The target is a bacterial dehydrogenase with this sequence: MKKSILIVLIAFGFNSFSQAQGKQNNKTNSNNTLNLKKMNDQKNETQSFNEYQEVLKALQPYIKSAKTGDGKLSRSAFYDHADIIGSMNGKYIHQTADQFGKDLSSFGASENVQHHVAWIDISGPAAAAKVEFIDWLGFRFTDFFVLYKKNGEWKISGKVYDSHSQN

Its binding site spans a helix, strands and nearby loops. The binder is a 63-residue helical minibinder that starts as: SKMEQQAPVMSDAQLKAMAILFNIILDNPDDKGVTPEEYEEFQELLRVVEAELKKRGVTYEYK

The two are predicted to dock like this:
Amino acid sequence: MKKSILIVLIAFGFNSFSQAQGKQNNKTNSNNTLNLKKMNDQKNETQSFNEYQEVLKALQPYIKSAKTGDGKLSRSAFYDHADIIGSMNGKYIHQTADQFGKDLSSFGASENVQHHVAWIDISGPAAAAKVEFIDWLGFRFTDFFVLYKKNGEWKISGKVYDSHSQN
Amino acid sequence: SKMEQQAPVMSDAQLKAMAILFNIILDNPDDKGVTPEEYEEFQELLRVVEAELKKRGVTYEYK
């Protein structure tokens, strides 16, 4: 009996490193300049932490609604004109936030659903987030959100999702 | 159909969710932008899912 071994070579295409080192002719940095930069960095870190918590809080009505099947709670997380796009078992679905909330109430609770907030990325009044769900309606969902802060309040302006179901 | 191939390997929870989805679509075809041809397709998809649930002895509720 002959055994054949197929070796697949994967080549990664980064073949060059560009190193551009400009010579710094101006080394007159003062302690005042370094202290201002350090103070600004600390302020920026605090603002980023608080903004992350606010976006996370804005996602909570939607996340909690996955377990409870509370469509009104889900709806409250979205702007009126938000779009929700994805598929279930290969069927393309496009809904408004109002339609999604009504449908969620018809589907009901998912008692064993679990979630994970994979990341939140914030730029001024704009944000994006990724949330993973396991055992929501018997499916796994990967949700991508876009959010906006208007009048001091974050809400979801759009969601696209993958149900990890048959195409 | 594709659903005829998929339904036997779906979980009970997945089949119930799909059945409820198809019932929602069939009850609200204008809201979902469903053509008459698509309506008949969803009716067939619902029949396939309900047949599999019946085969398993599983019921679901939709109102």

Every structure here, and every gain, loss or tie, is a computed estimate rather than a measurement. Each step mutates the current lead, the best binder so far.

## Step 1: Met10 and Ala13

Problem: Binder Met10 grazes target Asn89 and Phe139, and binder Ala13 grazes target Leu137 and Gly138. After p.Met10Leu + p.Ala13Gln, does the binder attach better?

Solution: No, it is predicted to attach less well. The variant cannot be placed reliably, so contacts cannot explain the loss.

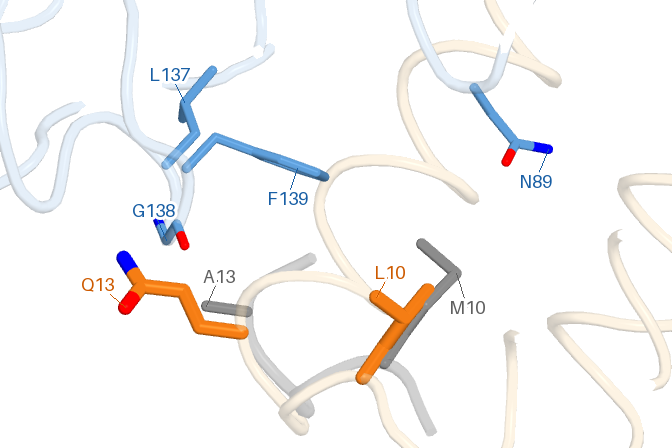
Binder p.Met10Leu + p.Ala13Gln near target Asn89, Leu137, Gly138 and Phe139, with old side chains gray, new ones orange and target residues blue. Dashes in these pictures mark polar contacts in a single prediction; the text goes by what most predictions agree on, which may be fewer bonds.

## Step 2: Leu21

Problem: Binder Leu21, in helix 2, rests against target Met88, Ile93 and Phe107. Will p.Leu21Val let the binder engage more strongly?

Solution: No, weaker binding is predicted. No dependable pose emerges, but valine may be too short for this hydrophobic patch.

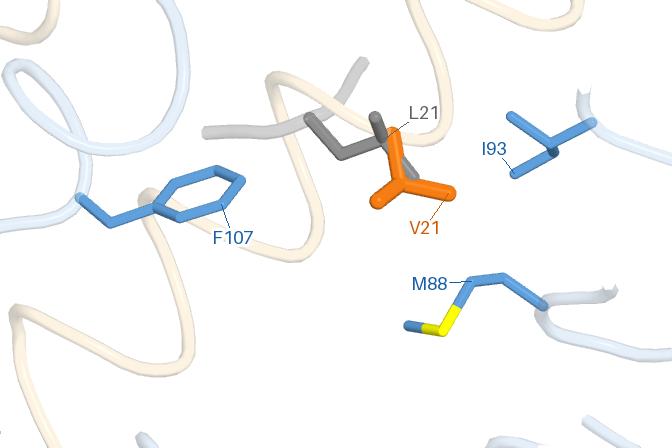
Binder p.Leu21Val with target Met88, Ile93 and Phe107.

## Step 3: Leu45

Problem: Binder Leu45, in helix 3, only brushes target Lys91. What happens to binding in the p.Leu45Asp variant?

Solution: Predicted binding goes up, and this becomes the current lead. The aspartate forms a salt bridge with target Lys91, which binder Phe22 now also contacts. Pairing opposite charges probably explains the gain.

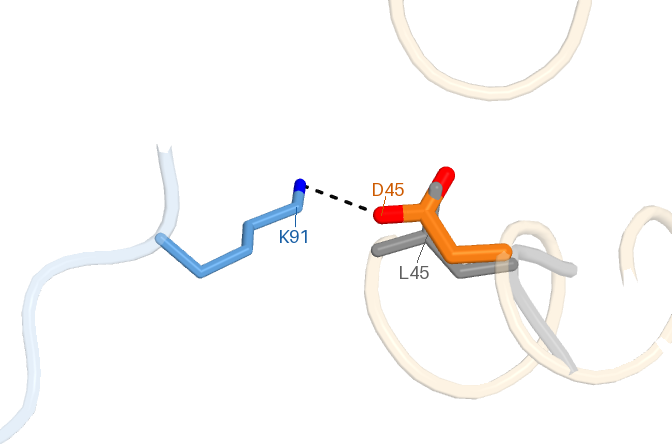
Binder p.Leu45Asp beside target Lys91.

## Step 4: Lys32

Problem: Binder loop residue Lys32 forms a salt bridge with target Asp103. What is the expected outcome of p.Lys32Tyr?

Solution: Likely comparable to the current lead, which stays. Tyrosine hydrogen-bonds to target Asp103 and lies against Gln95 and Gln99, perhaps offsetting the lost salt bridge.

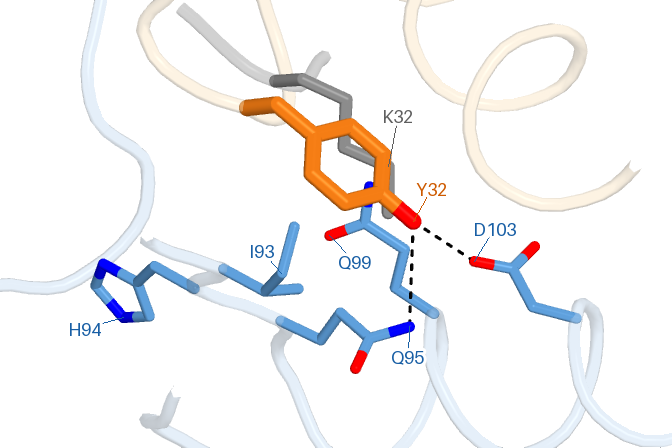
Binder p.Lys32Tyr with target Gln95, Gln99 and Asp103.

## Step 5: Ala17 and Asp31

Problem: Binder Ala17, in helix 2, contacts target Phe107, and binder loop residue Asp31 makes a backbone hydrogen bond to target Gln99. Does p.Ala17Leu + p.Asp31Thr improve attachment?

Solution: No, predicted attachment is far worse. Leucine reaches target Phe107, Leu137 and Phe139, but binder Leu21 and Ile24 lose Phe107, and threonine only skims target Gln99. The added bulk may wedge helix 2 away, though either mutation could be responsible.

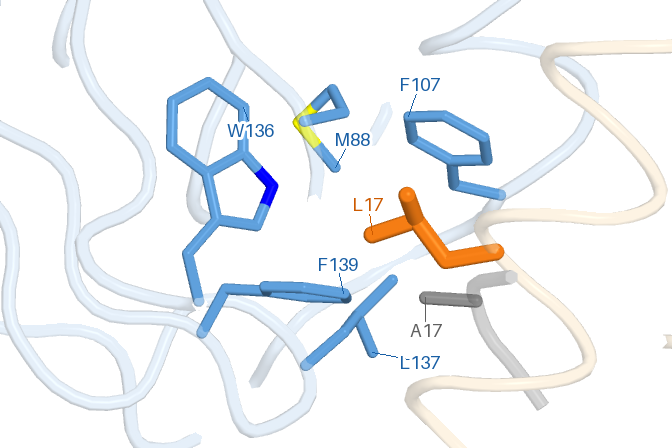
Binder p.Ala17Leu among target Phe107, Leu137 and Phe139.

## Step 6: Phe42

Problem: Binder Phe42, in helix 3, lightly touches target Lys91. Will p.Phe42Ala let the binder engage more strongly?

Solution: No, about as strongly in the model, so the current lead stays. Alanine makes no lasting contact, binder Glu41 gains a salt bridge to target Lys91, and binder Leu21 loses target Met88. The ring seems dispensable.

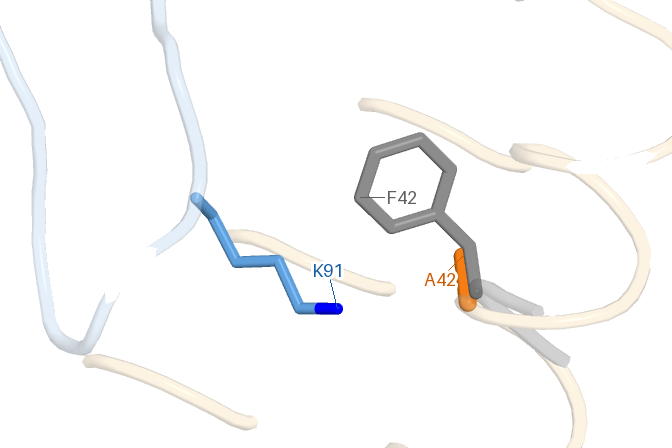
Binder p.Phe42Ala near target Lys91.

## Step 7: Ala17 and Asp31

Problem: Binder Ala17 still meets target Phe107, and binder Asp31 bonds to target Gln99. What happens to binding with p.Ala17Ile + p.Asp31Met?

Solution: Computed binding drops sharply. Isoleucine contacts target Phe107, Leu137 and Phe139, binder Ile24 loses Phe107, and methionine hardly reaches target Gln99. As in step 5, crowding, the lost hydrogen bond or both may be to blame.

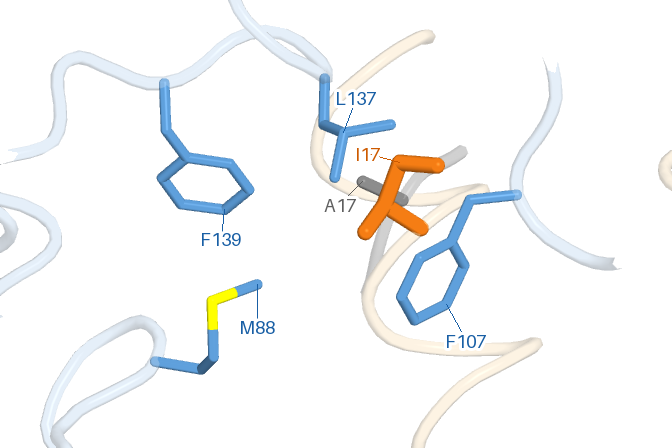
Binder p.Ala17Ile among target Met88, Phe107, Leu137 and Phe139.

## Step 8: Ile24

Problem: Binder Ile24, in helix 2, leans on target Asp103, Ser106 and Phe107. What outcome is expected for p.Ile24Asn?

Solution: Likely impaired relative to the current lead. Asparagine keeps only target Asp103, the pose shifts, and binder Leu21 loses target Phe107. Helix 1 gains contacts, but a polar amide probably covers the target helix less well.

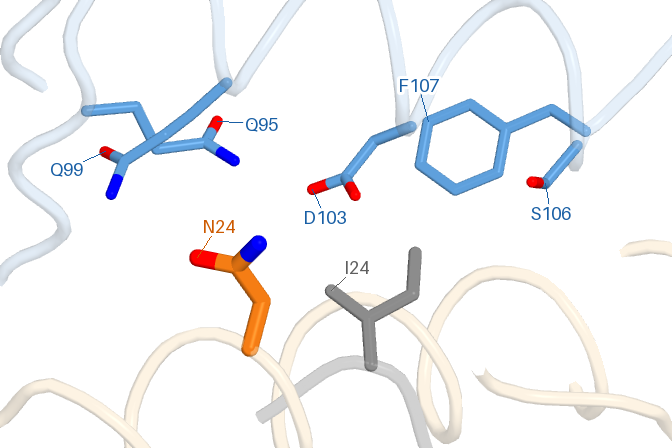
Binder p.Ile24Asn with target Asp103, Ser106 and Phe107.

## Step 9: Met3

Problem: Binder Met3, in helix 1, grazes target Asn89. After p.Met3Gln, does the binder attach better?

Solution: No, it is predicted to attach less well. Glutamine finds no steady partner, but losing so faint a contact hardly explains the result.

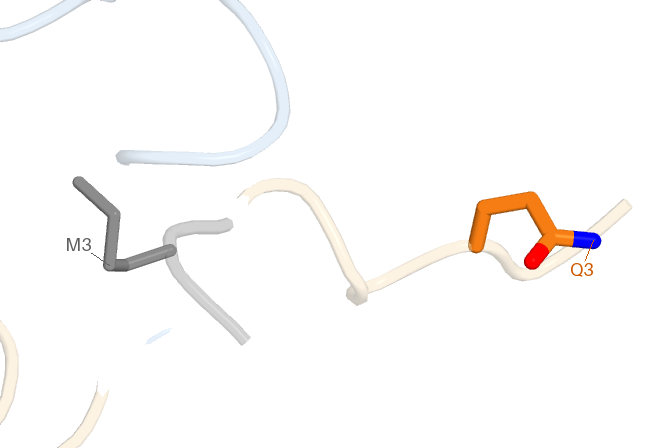
Binder p.Met3Gln, with the old binder laid onto the new pose and no target residue close enough to draw.

## Step 10: Ser11 and Ile24

Problem: Binder loop residue Ser11 has no stable target contact, while binder Ile24 meets target Asp103, Ser106 and Phe107. Will p.Ser11Trp + p.Ile24Trp strengthen engagement?

Solution: No, modelled engagement weakens. Binder Trp11 touches target Gly138, and binder Trp24 lies against target His94, Gln95 and Gln99, hydrogen-bonding to the last. Binder Met18, Leu21 and Asp31 lose their links to target Met88, Phe107 and Gln99, respectively, suggesting that the added bulk displaces more useful contacts.

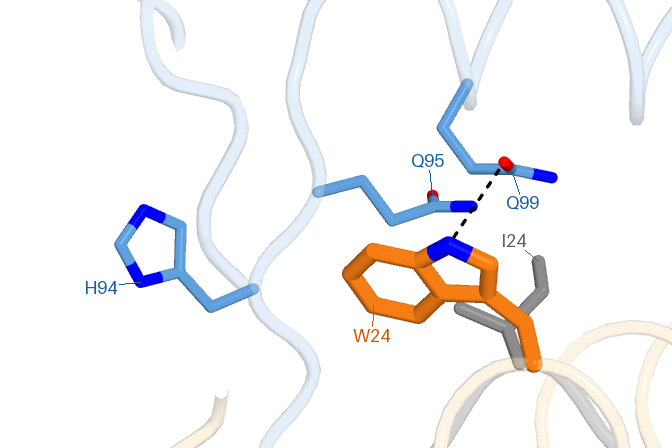
Binder p.Ile24Trp near target His94, Gln95 and Gln99, with the old binder laid onto the new pose.

## Step 11: Lys2 and Gln6

Problem: In helix 1, binder Lys2 brushes target Asn167 and binder Gln6 rests on target Gln166. What happens to binding with p.Lys2Asn + p.Gln6His?

Solution: It is expected to go down. Asparagine remains marginal and histidine adds target Asn89, while binder Leu21 loses target Met88. That lost packing may contribute, though step 6 tolerates it.

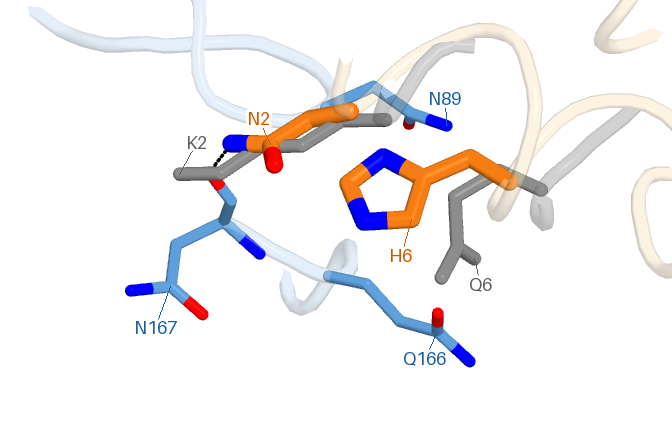
Binder p.Lys2Asn + p.Gln6His with target Asn89, Gln166 and Asn167.

## Step 12: Phe42 and Glu61

Problem: Binder Phe42 skims target Lys91, and binder loop residue Glu61 has no steady target partner. What is the expected outcome of p.Phe42Asn + p.Glu61Lys?

Solution: Likely improved, and both mutations join the current lead. Asparagine hydrogen-bonds to target Lys91, while binder Lys61 makes no lasting contact. The new bond is a plausible cause, but neither mutation is tested alone.

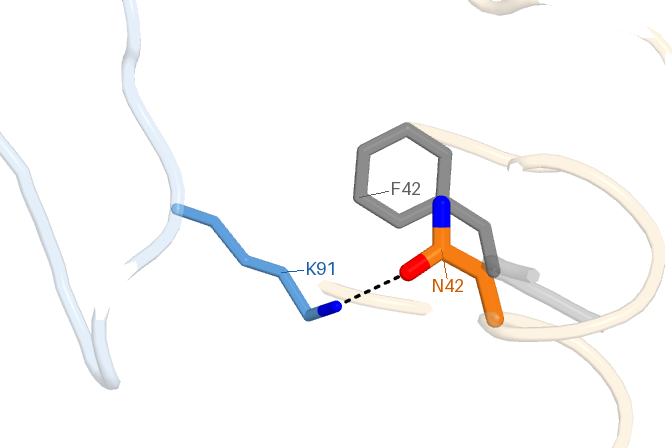
Binder p.Phe42Asn beside target Lys91.

## Step 13: Met18

Problem: Binder Met18, in helix 2, nestles against target Met88, Asn89 and Phe139. After p.Met18Tyr, does the binder attach better?

Solution: No, predicted attachment is worse. Tyrosine keeps those partners and hydrogen-bonds to the backbone of target Asn89. Binder Gln6 loses its own bond to Asn89 as helix 1 forms others. The rigid ring may fit less comfortably than flexible methionine.

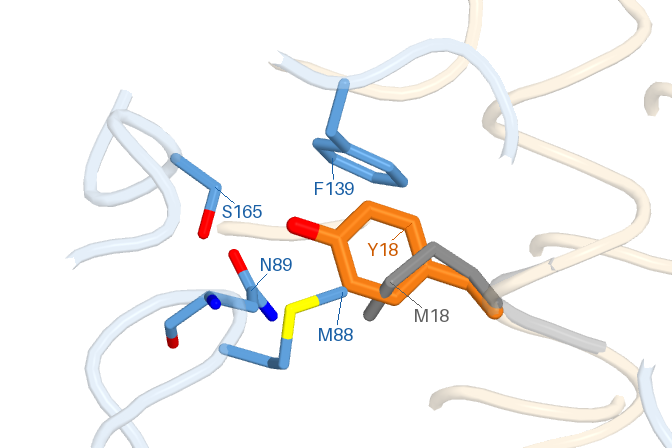
Binder p.Met18Tyr with target Met88, Asn89 and Phe139.

## Step 14: Ala13

Problem: Binder Ala13, in helix 2, just reaches target Leu137 and Gly138. Will p.Ala13Glu let the binder engage more strongly?

Solution: No, about as strongly by prediction, so it is not kept. Glutamate presses against both and hydrogen-bonds to the backbone of target Gly138. The cost of stripping water from its charge may cancel the benefit.

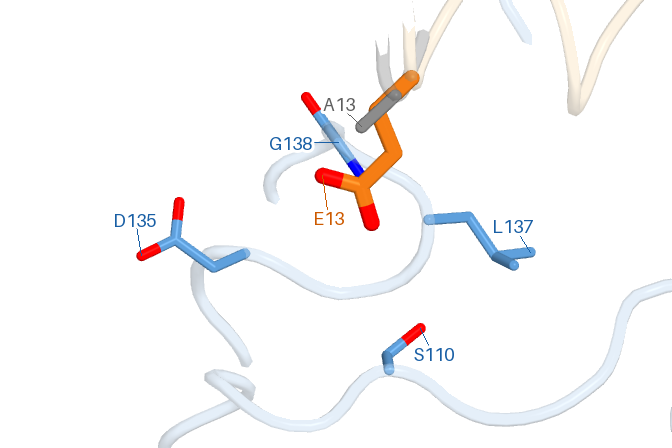
Binder p.Ala13Glu near target Leu137 and Gly138.

## Step 15: Ile24

Problem: Binder Ile24 now contacts target Asp103 and Phe107. What happens to binding in the p.Ile24Phe variant?

Solution: Computed binding goes down. The ring instead meets target Ile93, His94, Gln95 and Gln99, and binder Lys32 loses its salt bridge to target Asp103. Like asparagine and tryptophan, phenylalanine seems to match the target helix less well than isoleucine.

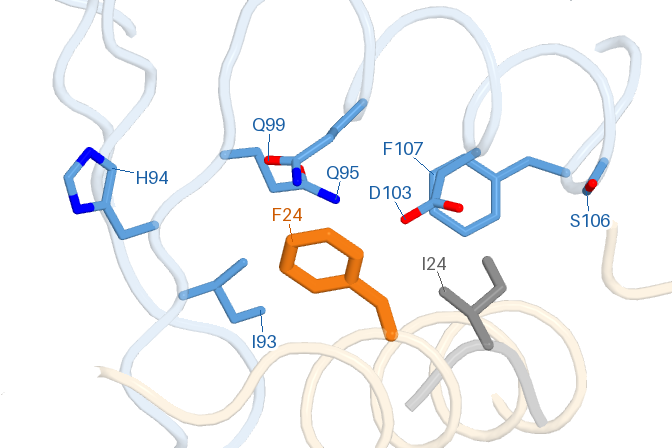
Binder p.Ile24Phe among target Ile93, His94, Gln95, Gln99, Asp103 and Phe107.

## Step 16: Phe22 and Lys32

Problem: Binder Phe22, in helix 2, lies against target Lys91, and binder Lys32 pairs with target Asp103. What outcome is expected for p.Phe22Ser + p.Lys32Tyr?

Solution: Likely improved, and both mutations join the current lead. Serine only grazes target Lys91, while tyrosine contacts target Ile93 and Gln95 and hydrogen-bonds to Asp103. Serine may leave target Lys91 more room for its polar partners. Tyrosine alone is neutral in step 4, but on a different background, so credit remains uncertain.

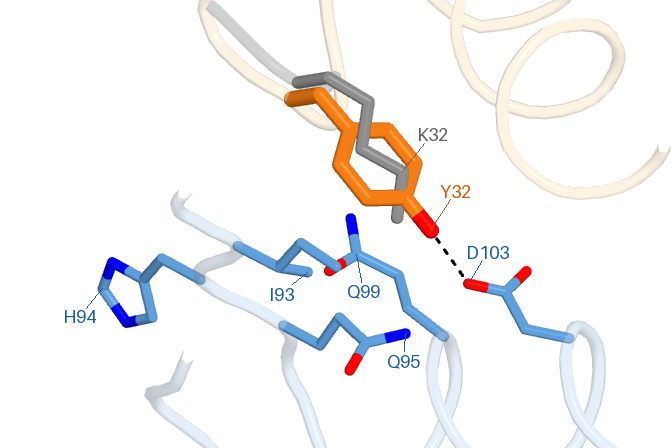
Binder p.Lys32Tyr with target Ile93, Gln95 and Asp103.

## Step 17: Met18

Problem: Binder Met18 still sits against target Met88, Asn89 and Phe139. Does p.Met18Ala improve attachment?

Solution: No, the binder is predicted to attach less well. Alanine retains only a faint touch on target Asn89, probably leaving a hydrophobic gap.

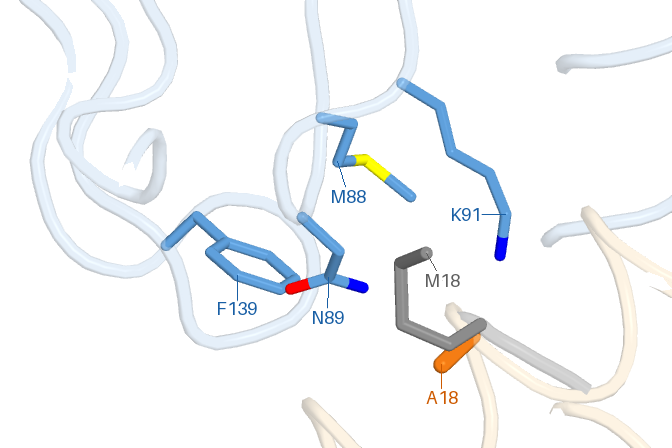
Binder p.Met18Ala with target Met88, Asn89 and Phe139.

## What the predictions favor

The best design, from step 16, carries p.Phe22Ser + p.Lys32Tyr + p.Phe42Asn + p.Leu45Asp + p.Glu61Lys. It is predicted to bind far better than the start, with a confidently modelled interface.

Its sequence is: SKMEQQAPVMSDAQLKAMAILSNIILDNPDDYGVTPEEYEENQEDLRVVEAELKKRGVTYKYK

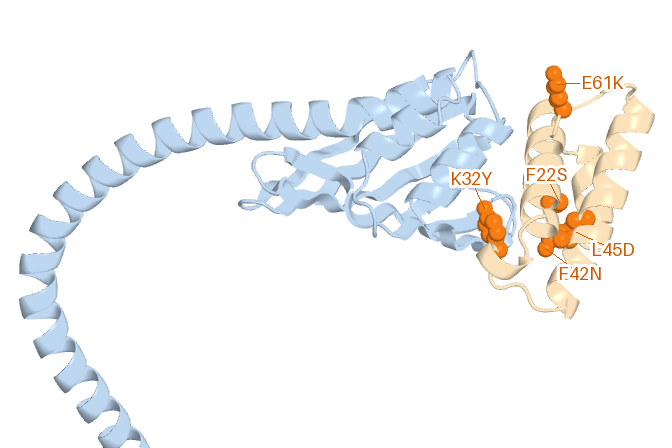
The final complex, with the target pale blue, the binder pale orange and side chains that differ from the start as orange spheres.

The predictions favor a closely fitted hydrophobic face on binder helix 2: flexible Met18, full-length Leu21 and branched Ile24, alongside Ile20 and probably a small Ala17. This face covers target Met88, Ile93, Phe107 and Phe139 and extends to Asp103.

Around it, they favor polar partners. Binder Asp45, and probably Asn42, suit the positive charge of target Lys91. Binder Gln14, Asp31 and Tyr32 supply hydrogen bonds to target Gly138, Gln99 and Asp103, respectively.

They disfavor shortening binder Met18 or Leu21, aromatic rings at positions 18 or 24, asparagine at 24, and enlarging Ala17 while replacing Asp31. The mutations tried in helix 1 also fare worse. Extra contacts tend not to help when they come at the expense of the existing hydrophobic fit.